# Side-chain swaps in a nanobody against a DUF1617 family protein

The target is a DUF1617 family protein from Actinomycetes, possibly a single domain of it: MSIIITNQYLTSICELLASLPLAGAASRARSKVLAMTTLAAQDLAESELELAREHALCDTTGTPEVDGDGHIRFATPEQAAAFIQARGVLLAERAELSGPSYTTMARTLYEALTELTRPFSGDEAAAYDHLCDALEAHLAATKEEVSGDE

The starting binder is a 123-residue nanobody (VHH): EVQLVESGGGLVKPGGSLRLSCAASGFVFSLSVMAWFRQAPGKEREFVSAIDPLGAALYADSVKGRFTISRDNAKNSLYLQMNSLRAEDTAVYYCARMSEVIFFLSREYADYWGQGTLVTVSS

Structure prediction before any mutation:
Amino acid sequence: MSIIITNQYLTSICELLASLPLAGAASRARSKVLAMTTLAAQDLAESELELAREHALCDTTGTPEVDGDGHIRFATPEQAAAFIQARGVLLAERAELSGPSYTTMARTLYEALTELTRPFSGDEAAAYDHLCDALEAHLAATKEEVSGDE
Amino acid sequence: EVQLVESGGGLVKPGGSLRLSCAASGFVFSLSVMAWFRQAPGKEREFVSAIDPLGAALYADSVKGRFTISRDNAKNSLYLQMNSLRAEDTAVYYCARMSEVIFFLSREYADYWGQGTLVTVSS
């Protein structure tokens, strides 16, 4: 079973992981999970751009037009609303993290995260909670598979 | 802590060129949407250009075709090549990290700013 992270948390999880002062095996586990979430975040960025090309006014090369206030231009308020709604669906979709040696890495990182004593708030707290939940679910699924062999 | 340090501004004649640089630290640069904004005297800060993690670039209409944004993720650096400069390009140019994806590029979505570098286009 893969580690599953909802798209909306990918970037904030990357920022959280990069910020943590970890050592030894915990640092290596963080780096491996960070690499996987980085690839998923890049996939999301690519999908978001494709979504903008579908809904926004674009120049002759297919690039979304942006006004002087930094807003993407839409032909109508309805197209803007459709983009916002479609983006909400994309952000609610799930990314499966792929890579070698998931279980030992996931356990090591999860234990390091639960031993942190610093407080989290706002978006960082949401990222921390989501990452911990994703690692718990992965470890629980792995434990059931091992426990179920007889 | 996030730091953004711009350089490369200066005085240039109309039609000339400048290359701006922004050195970044304290965040995951390779996953960030980075942008250039500018502020002319007496005006509000306005969007110039942005680039996403994969190198997809957007430009304000006023600079399209003349300015090129680029990034070097290995050096944590953002660049703006400015060609065919005009008097109306005179401004303080700011490097910014955007808190959102490339589609929310107004100044209120910039969560960190550099100190700015002055570009003066004058005869």

The site combines helices with a loop region spanning target D59 to R73. On the helices, the binder's CDR1 meets target C14, E15, T38 and A41, CDR2 meets Q42, E46 and L49, and CDR3 reaches E48, F83 and R87. CDR2, CDR3 and the framework also contact the target loop. Numbering is sequential along each chain and follows no antibody scheme.

All structures and binding outcomes here are predictions, with no experimental measurements behind them. Each candidate makes one swap in the parent sequence, meaning the best design so far.

## 1. V28N

V28N in CDR1 is predicted to give a poorer binder than the parent sequence. Valine rests against target E15, while the asparagine variant cannot be placed reliably. Losing a small nonpolar contact may be the cause, but there are no dependable new contacts to check that against. V28 stays.

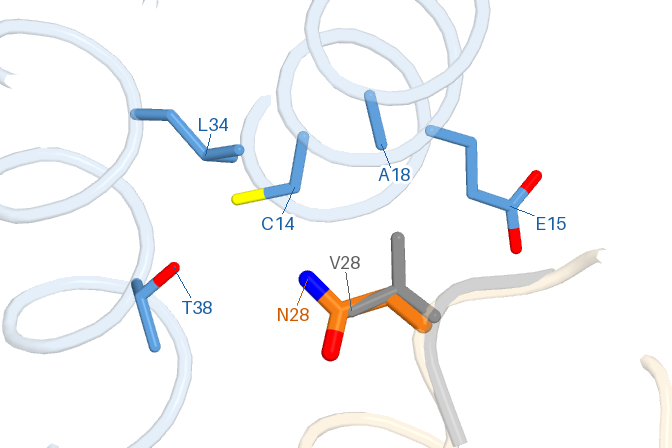
V28N near target C14, E15, A18, L34 and T38, with the old side chain gray, the new one orange and target residues blue. Each close-up shows one of several predicted models, with close polar atoms joined by dashes; the text follows the consensus of the predictions, so the two can differ.

## 2. L54N

With L54N present, predicted binding is greatly enhanced. In CDR2, leucine lies against target Q42 and E46, whereas asparagine forms a hydrogen bond to the Q42 backbone. This polar stretch of helix probably suits a short hydrogen-bond donor better than a greasy side chain. N54 is carried forward.

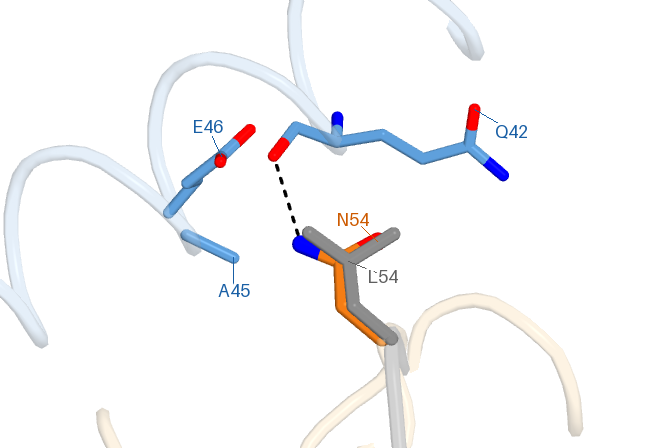
L54N beside target Q42, A45 and E46.

## 3. Y59I

Should Y59I be made, recognition of the target is expected to stay about the same. Tyrosine and isoleucine both merely graze target V66, so this CDR2 side chain seems to contribute little. The parent keeps Y59.

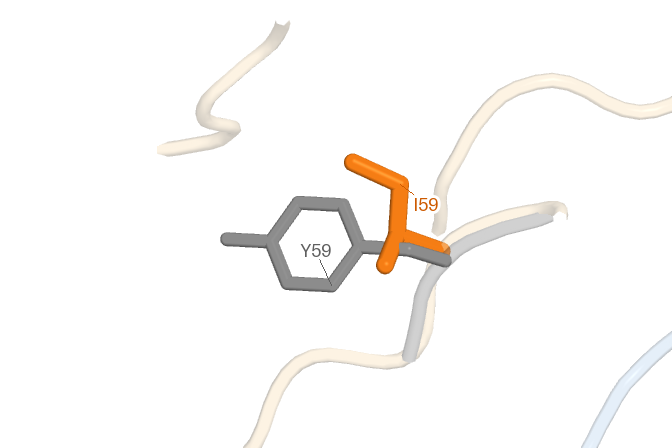
Y59I, with no target residue near enough to draw.

## 4. L58E

For L58E, predicted binding deteriorates sharply relative to the parent. This CDR2 leucine sits against P64 and V66 of the target loop, and with glutamate no trustworthy pose emerges. A carboxylate would probably pay to shed its water against these nonpolar residues and get little in return. L58 is retained.

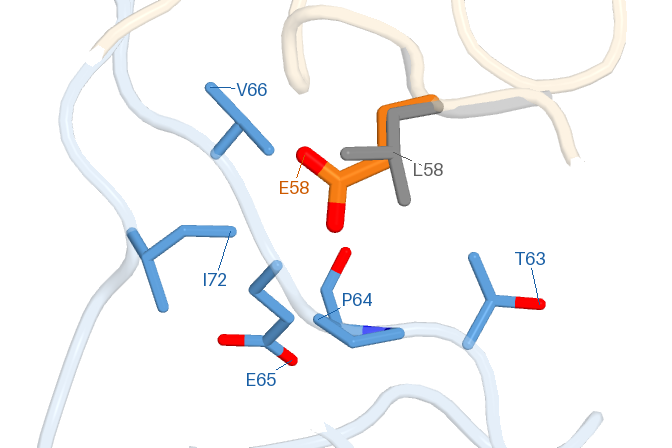
L58E laid onto the earlier design's pose, with target T63, P64, E65, V66 and I72.

## 5. S106R

S106R in CDR3 makes for a weaker predicted binder. Serine only brushes target D69, G70 and H71, while arginine settles against H71. That added contact does not explain the loss, though confining a long, charged side chain beside the loop may carry a cost. The swap is dropped.

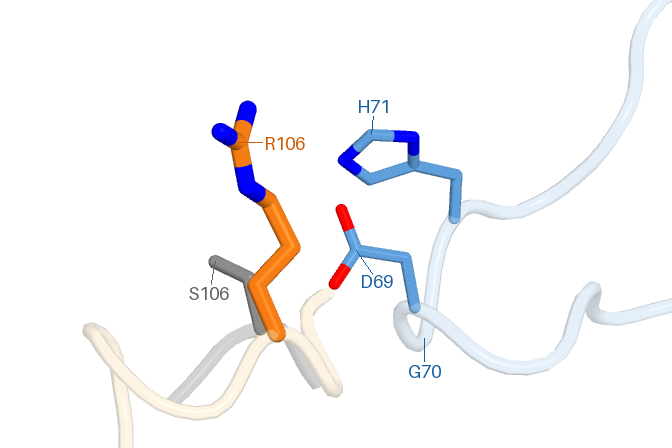
S106R next to target D69, G70 and H71.

## 6. V101G

In the presence of V101G, modelled binding appears much stronger. The CDR3 valine contacts target E48 and R87, and glycine has no steady target contact. Its neighbours gain, however: the backbone of binder E100 hydrogen-bonds to target R87, and binder F104 packs against that same arginine. Binder R97 loses its salt bridge to target E15.

Removing the branched side chain plausibly gives CDR3 the room or backbone freedom to fit better around target R87. A residue can touch the target and still hold its loop back. G101 joins N54 in the parent sequence.

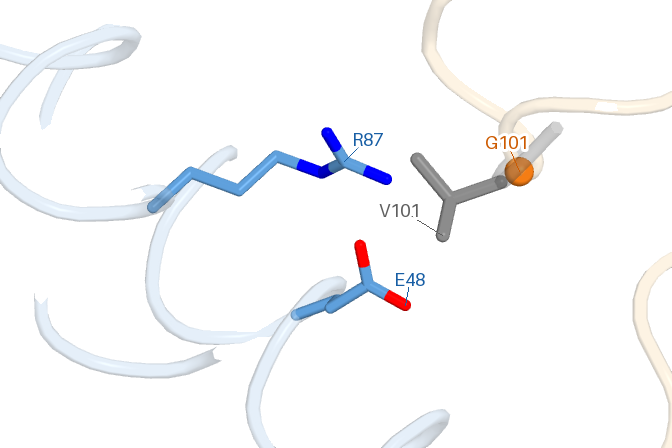
V101G with target E48 and R87.

## 7. S32Y

If S32Y is made, predicted recognition continues essentially unaltered. Serine has no lasting target contact from this CDR1 position, whereas tyrosine lies against target T11 and E15 and hydrogen-bonds to E15.

Elsewhere, binder L31 trades target A41 for T11, binder E100 loses its backbone bond to target R87, and binder F103 loses target L49. The gains and losses may simply cancel. S32 stays.

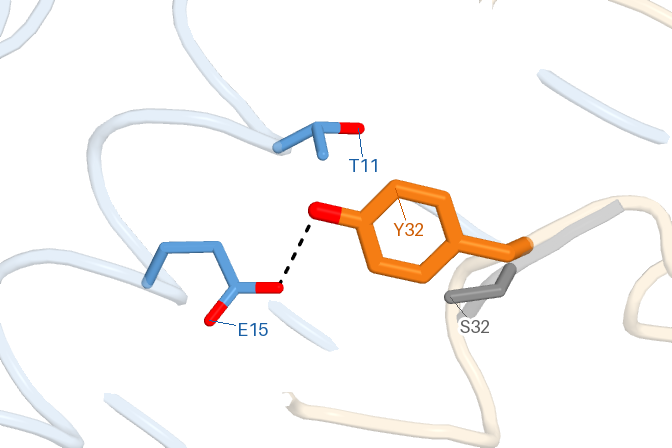
S32Y beside target T11 and E15.

## 8. Y59S

For Y59S, computed binding holds at about the parent's level. Serine skims target V66 just as tyrosine does. Aromatic, branched and small polar residues all fare alike here, which suggests a peripheral position. Y59 is kept.

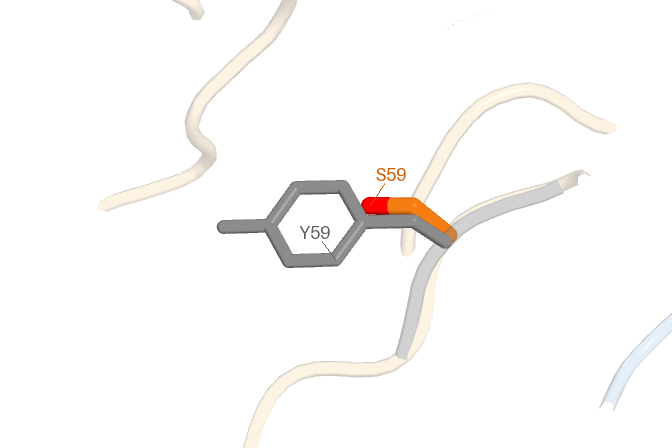
Y59S, with no target residue within drawing range.

## 9. L31M

L31M in CDR1 is expected to bind less well than the parent. Methionine touches the same target residues as leucine (C14, T38 and A41), and binder N54 adds packing against target Q42. These contacts do not account for the decline. One possibility is that the more flexible methionine costs more to hold in place. This candidate is set aside.

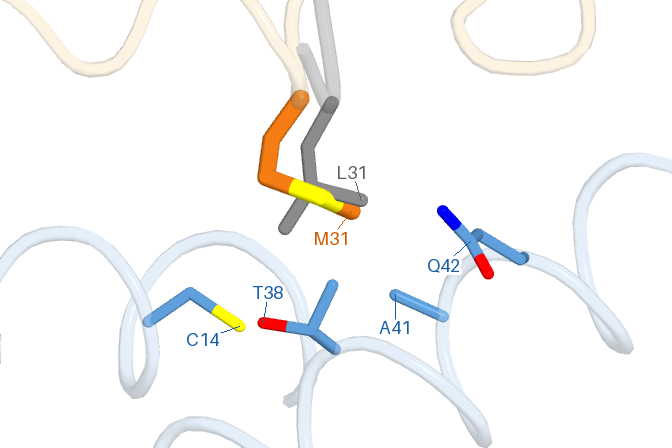
L31M among target C14, T38, A41 and Q42.

## 10. V28R

With V28R in place, predicted binding is diminished. Arginine keeps valine's packing and backbone hydrogen bond to target E15 and also reaches A18, but binder L31 loses contact with target T38. No salt bridge to E15 appears, despite the opposite charges. Taken with V28N, this suggests that a compact nonpolar residue suits the position, and V28 remains.

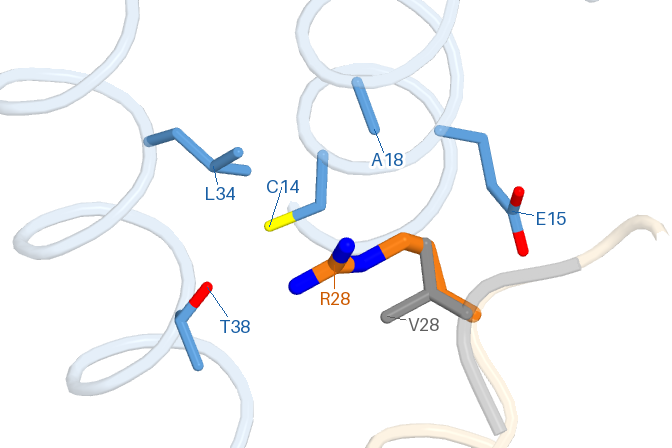
V28R near target C14, E15, A18, L34 and T38.

## 11. F103K

Should F103K be made, recognition is predicted to deteriorate. The CDR3 phenylalanine nestles among target E48, L49, A52, P64, I72 and F83, where helices and loop meet. Lysine contacts only target F83 and I84. A thin, charged chain probably cannot fill this largely hydrophobic pocket as the ring does, so F103 stays.

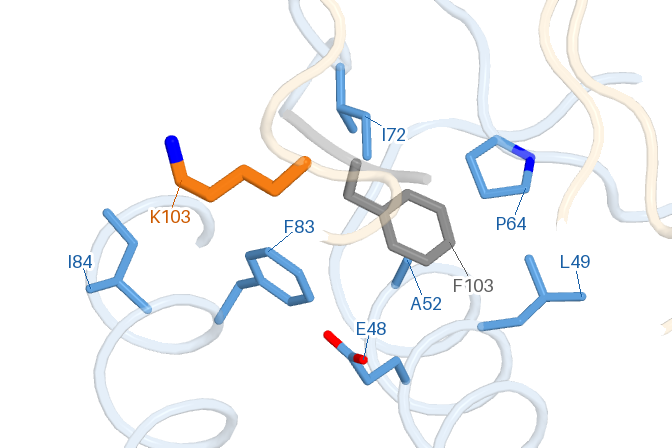
F103K with target E48, L49, A52, P64, I72, F83 and I84.

## 12. L31F

For L31F, predicted binding is about unchanged from the parent. The ring keeps target C14 and T38, gives up A41 and reaches E15 and L34. Binder V28 and N54 gain packing on target A18 and Q42 respectively, but lose their hydrogen bonds to E15 and Q42. Binder D61 gains a bond between its backbone and that of target V66, while binder P53 leaves target A45.

The larger residue seems to be accommodated through a reshuffle with no net benefit. It is not carried forward.

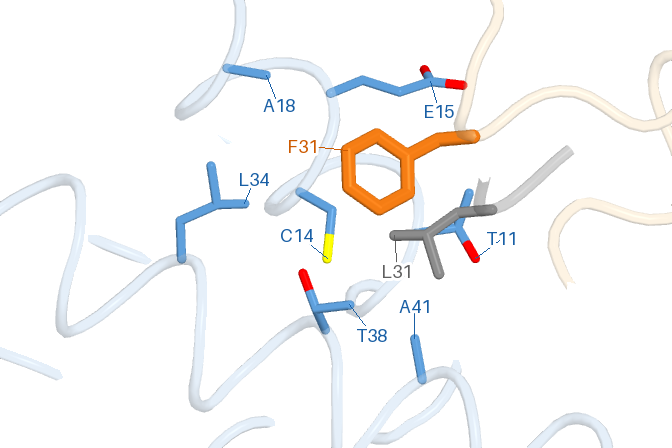
L31F among target T11, C14, E15, A18, L34, T38 and A41.

## 13. N54Q

N54Q in CDR2 gives a far poorer predicted binder. Glutamine rests against target E46 and lacks asparagine's hydrogen bond to the Q42 backbone. Binder P53 also loses target A45.

The amide is the same, but one extra methylene apparently puts it out of position. Since leucine also fares much worse than asparagine, the position seems to need both polarity and a short reach. N54 is kept.

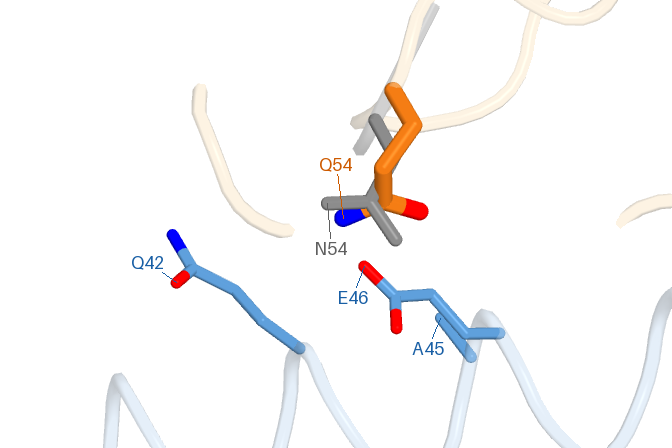
N54Q beside target Q42, A45 and E46.

## 14. S32G

In the presence of S32G, modelled binding appears unaffected. Neither serine nor glycine holds a steady contact with the target, so removing the hydroxyl-bearing side chain presumably costs little. The parent retains S32.

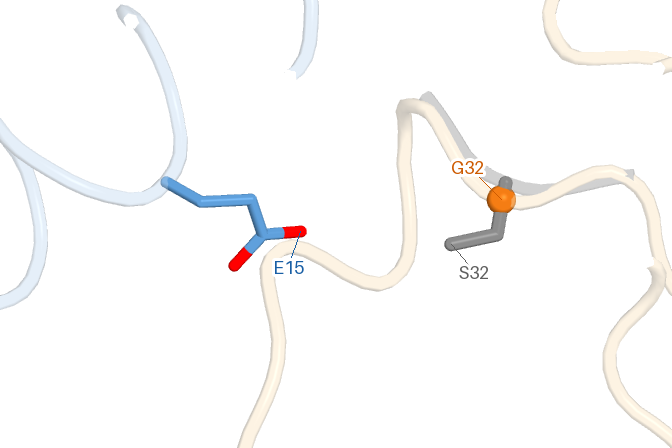
S32G near target E15.

## 15. E100N

If E100N is made, recognition is expected to remain much as it is. The backbone of this CDR3 residue hydrogen-bonds to target R87 in both versions, and asparagine adds a side-chain hydrogen bond to it. That bond may offset the loss of a negative charge near the arginine. E100 stays.

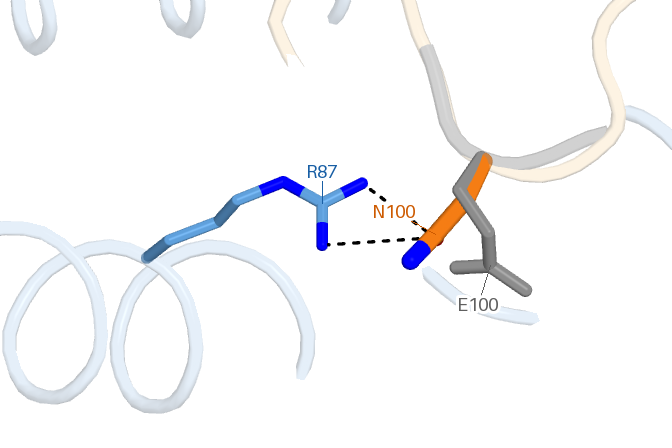
E100N with target R87.

## 16. L31I

For L31I, predicted binding improves relative to the parent. Isoleucine keeps target C14, T38 and A41 and adds T11. The backbone of binder S30 gains a hydrogen bond to target Q42, and binder R97 recovers its salt bridge with target E15.

All the residues tried here are hydrophobic, so shape is the likely difference. Branching next to the backbone may seat CDR1 better. I31 enters the parent sequence.

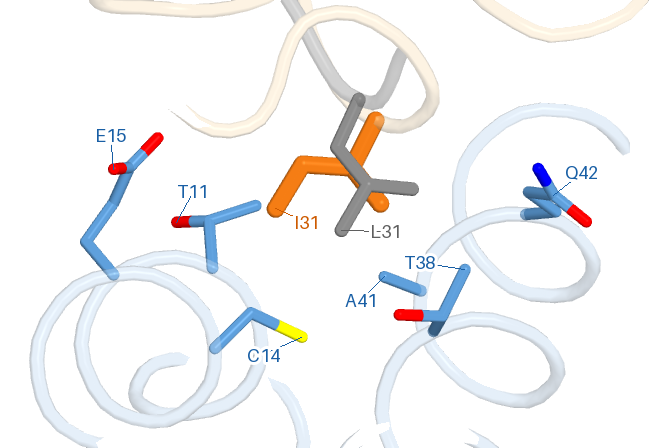
L31I among target T11, C14, E15, T38, A41 and Q42.

## 17. L58F

L58F in CDR2 is predicted to be on par with the parent. Phenylalanine keeps target P64 and V66 and extends to L49 and T63, while binder I102 also picks up target L49. The extra contacts bring no clear gain, perhaps because leucine already covers the useful nonpolar surface. L58 remains.

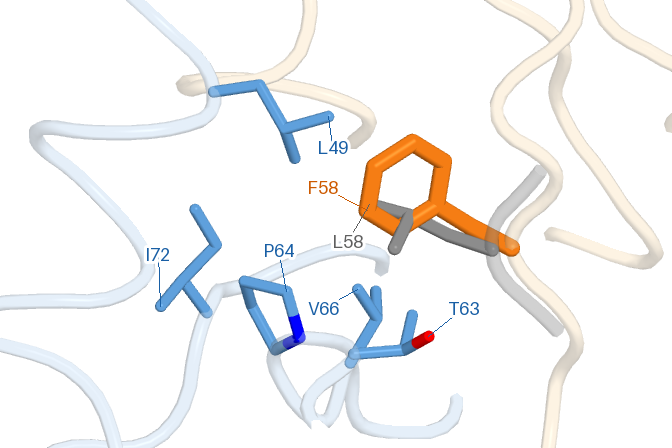
L58F with target L49, T63, P64, V66 and I72.

## 18. S106N

With S106N present, computed binding looks much the same. Serine's glancing contacts with target D69, G70 and H71 give way to packing against H71. Arginine makes that contact too and fares worse, which points to its size or charge as the liability. S106 is retained.

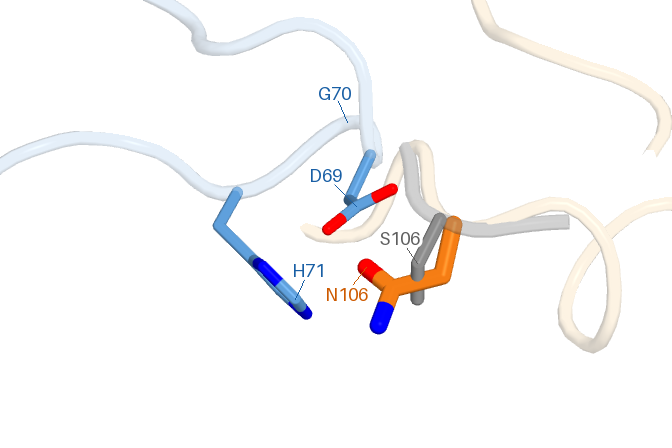
S106N next to target D69, G70 and H71.

## The best design overall

The best design carries L31I, L54N and V101G: EVQLVESGGGLVKPGGSLRLSCAASGFVFSISVMAWFRQAPGKEREFVSAIDPNGAALYADSVKGRFTISRDNAKNSLYLQMNSLRAEDTAVYYCARMSEGIFFLSREYADYWGQGTLVTVSS

It is predicted to bind far better than the starting nanobody, and its interface is modelled with confidence.

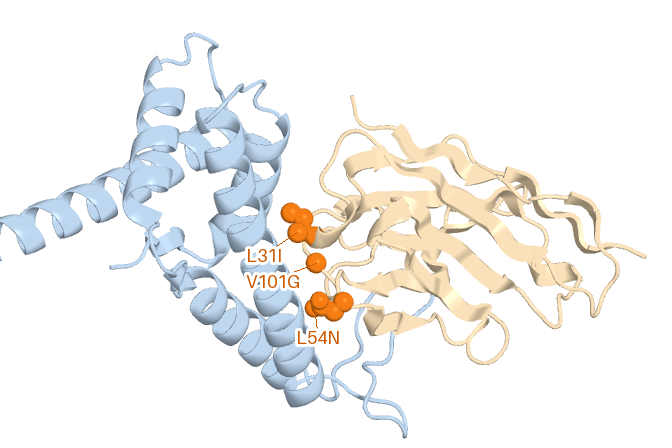
The whole final complex, with the target pale blue, the binder pale orange and the side chains that differ from the start as orange spheres.

## What this target wants from a binder

The predictions favor hydrophobic side chains at binder positions 31, 58 and 103. Isoleucine does best at 31, against target T11, C14, T38 and A41. Leucine or phenylalanine at 58 covers target P64 and V66, and phenylalanine at 103 fills the pocket by target L49, A52 and F83. At binder position 28, valine is preferred to either polar replacement.

The largest predicted gains come from asparagine at 54, which reaches the backbone of target Q42, and glycine at 101, which seems to let its CDR3 neighbours close around target R87. In the final model, binder D61, K64, R97 and E100 form salt bridges with target R73, D59, E15 and R87 respectively. Binder F47 and L105 make backbone hydrogen bonds to target G68 and G70. Of these supporting residues only E100 is varied, and asparagine does about as well there.

The predictions argue against glutamate at binder position 58, lysine at 103, leucine or glutamine at 54, valine at 101, methionine at 31, and arginine at 28 or 106. Positions 32 and 59 tolerate the swaps tried without benefiting. Extra contacts alone are a poor guide on this surface, so judge a swap by its fit and by what happens to its neighbours.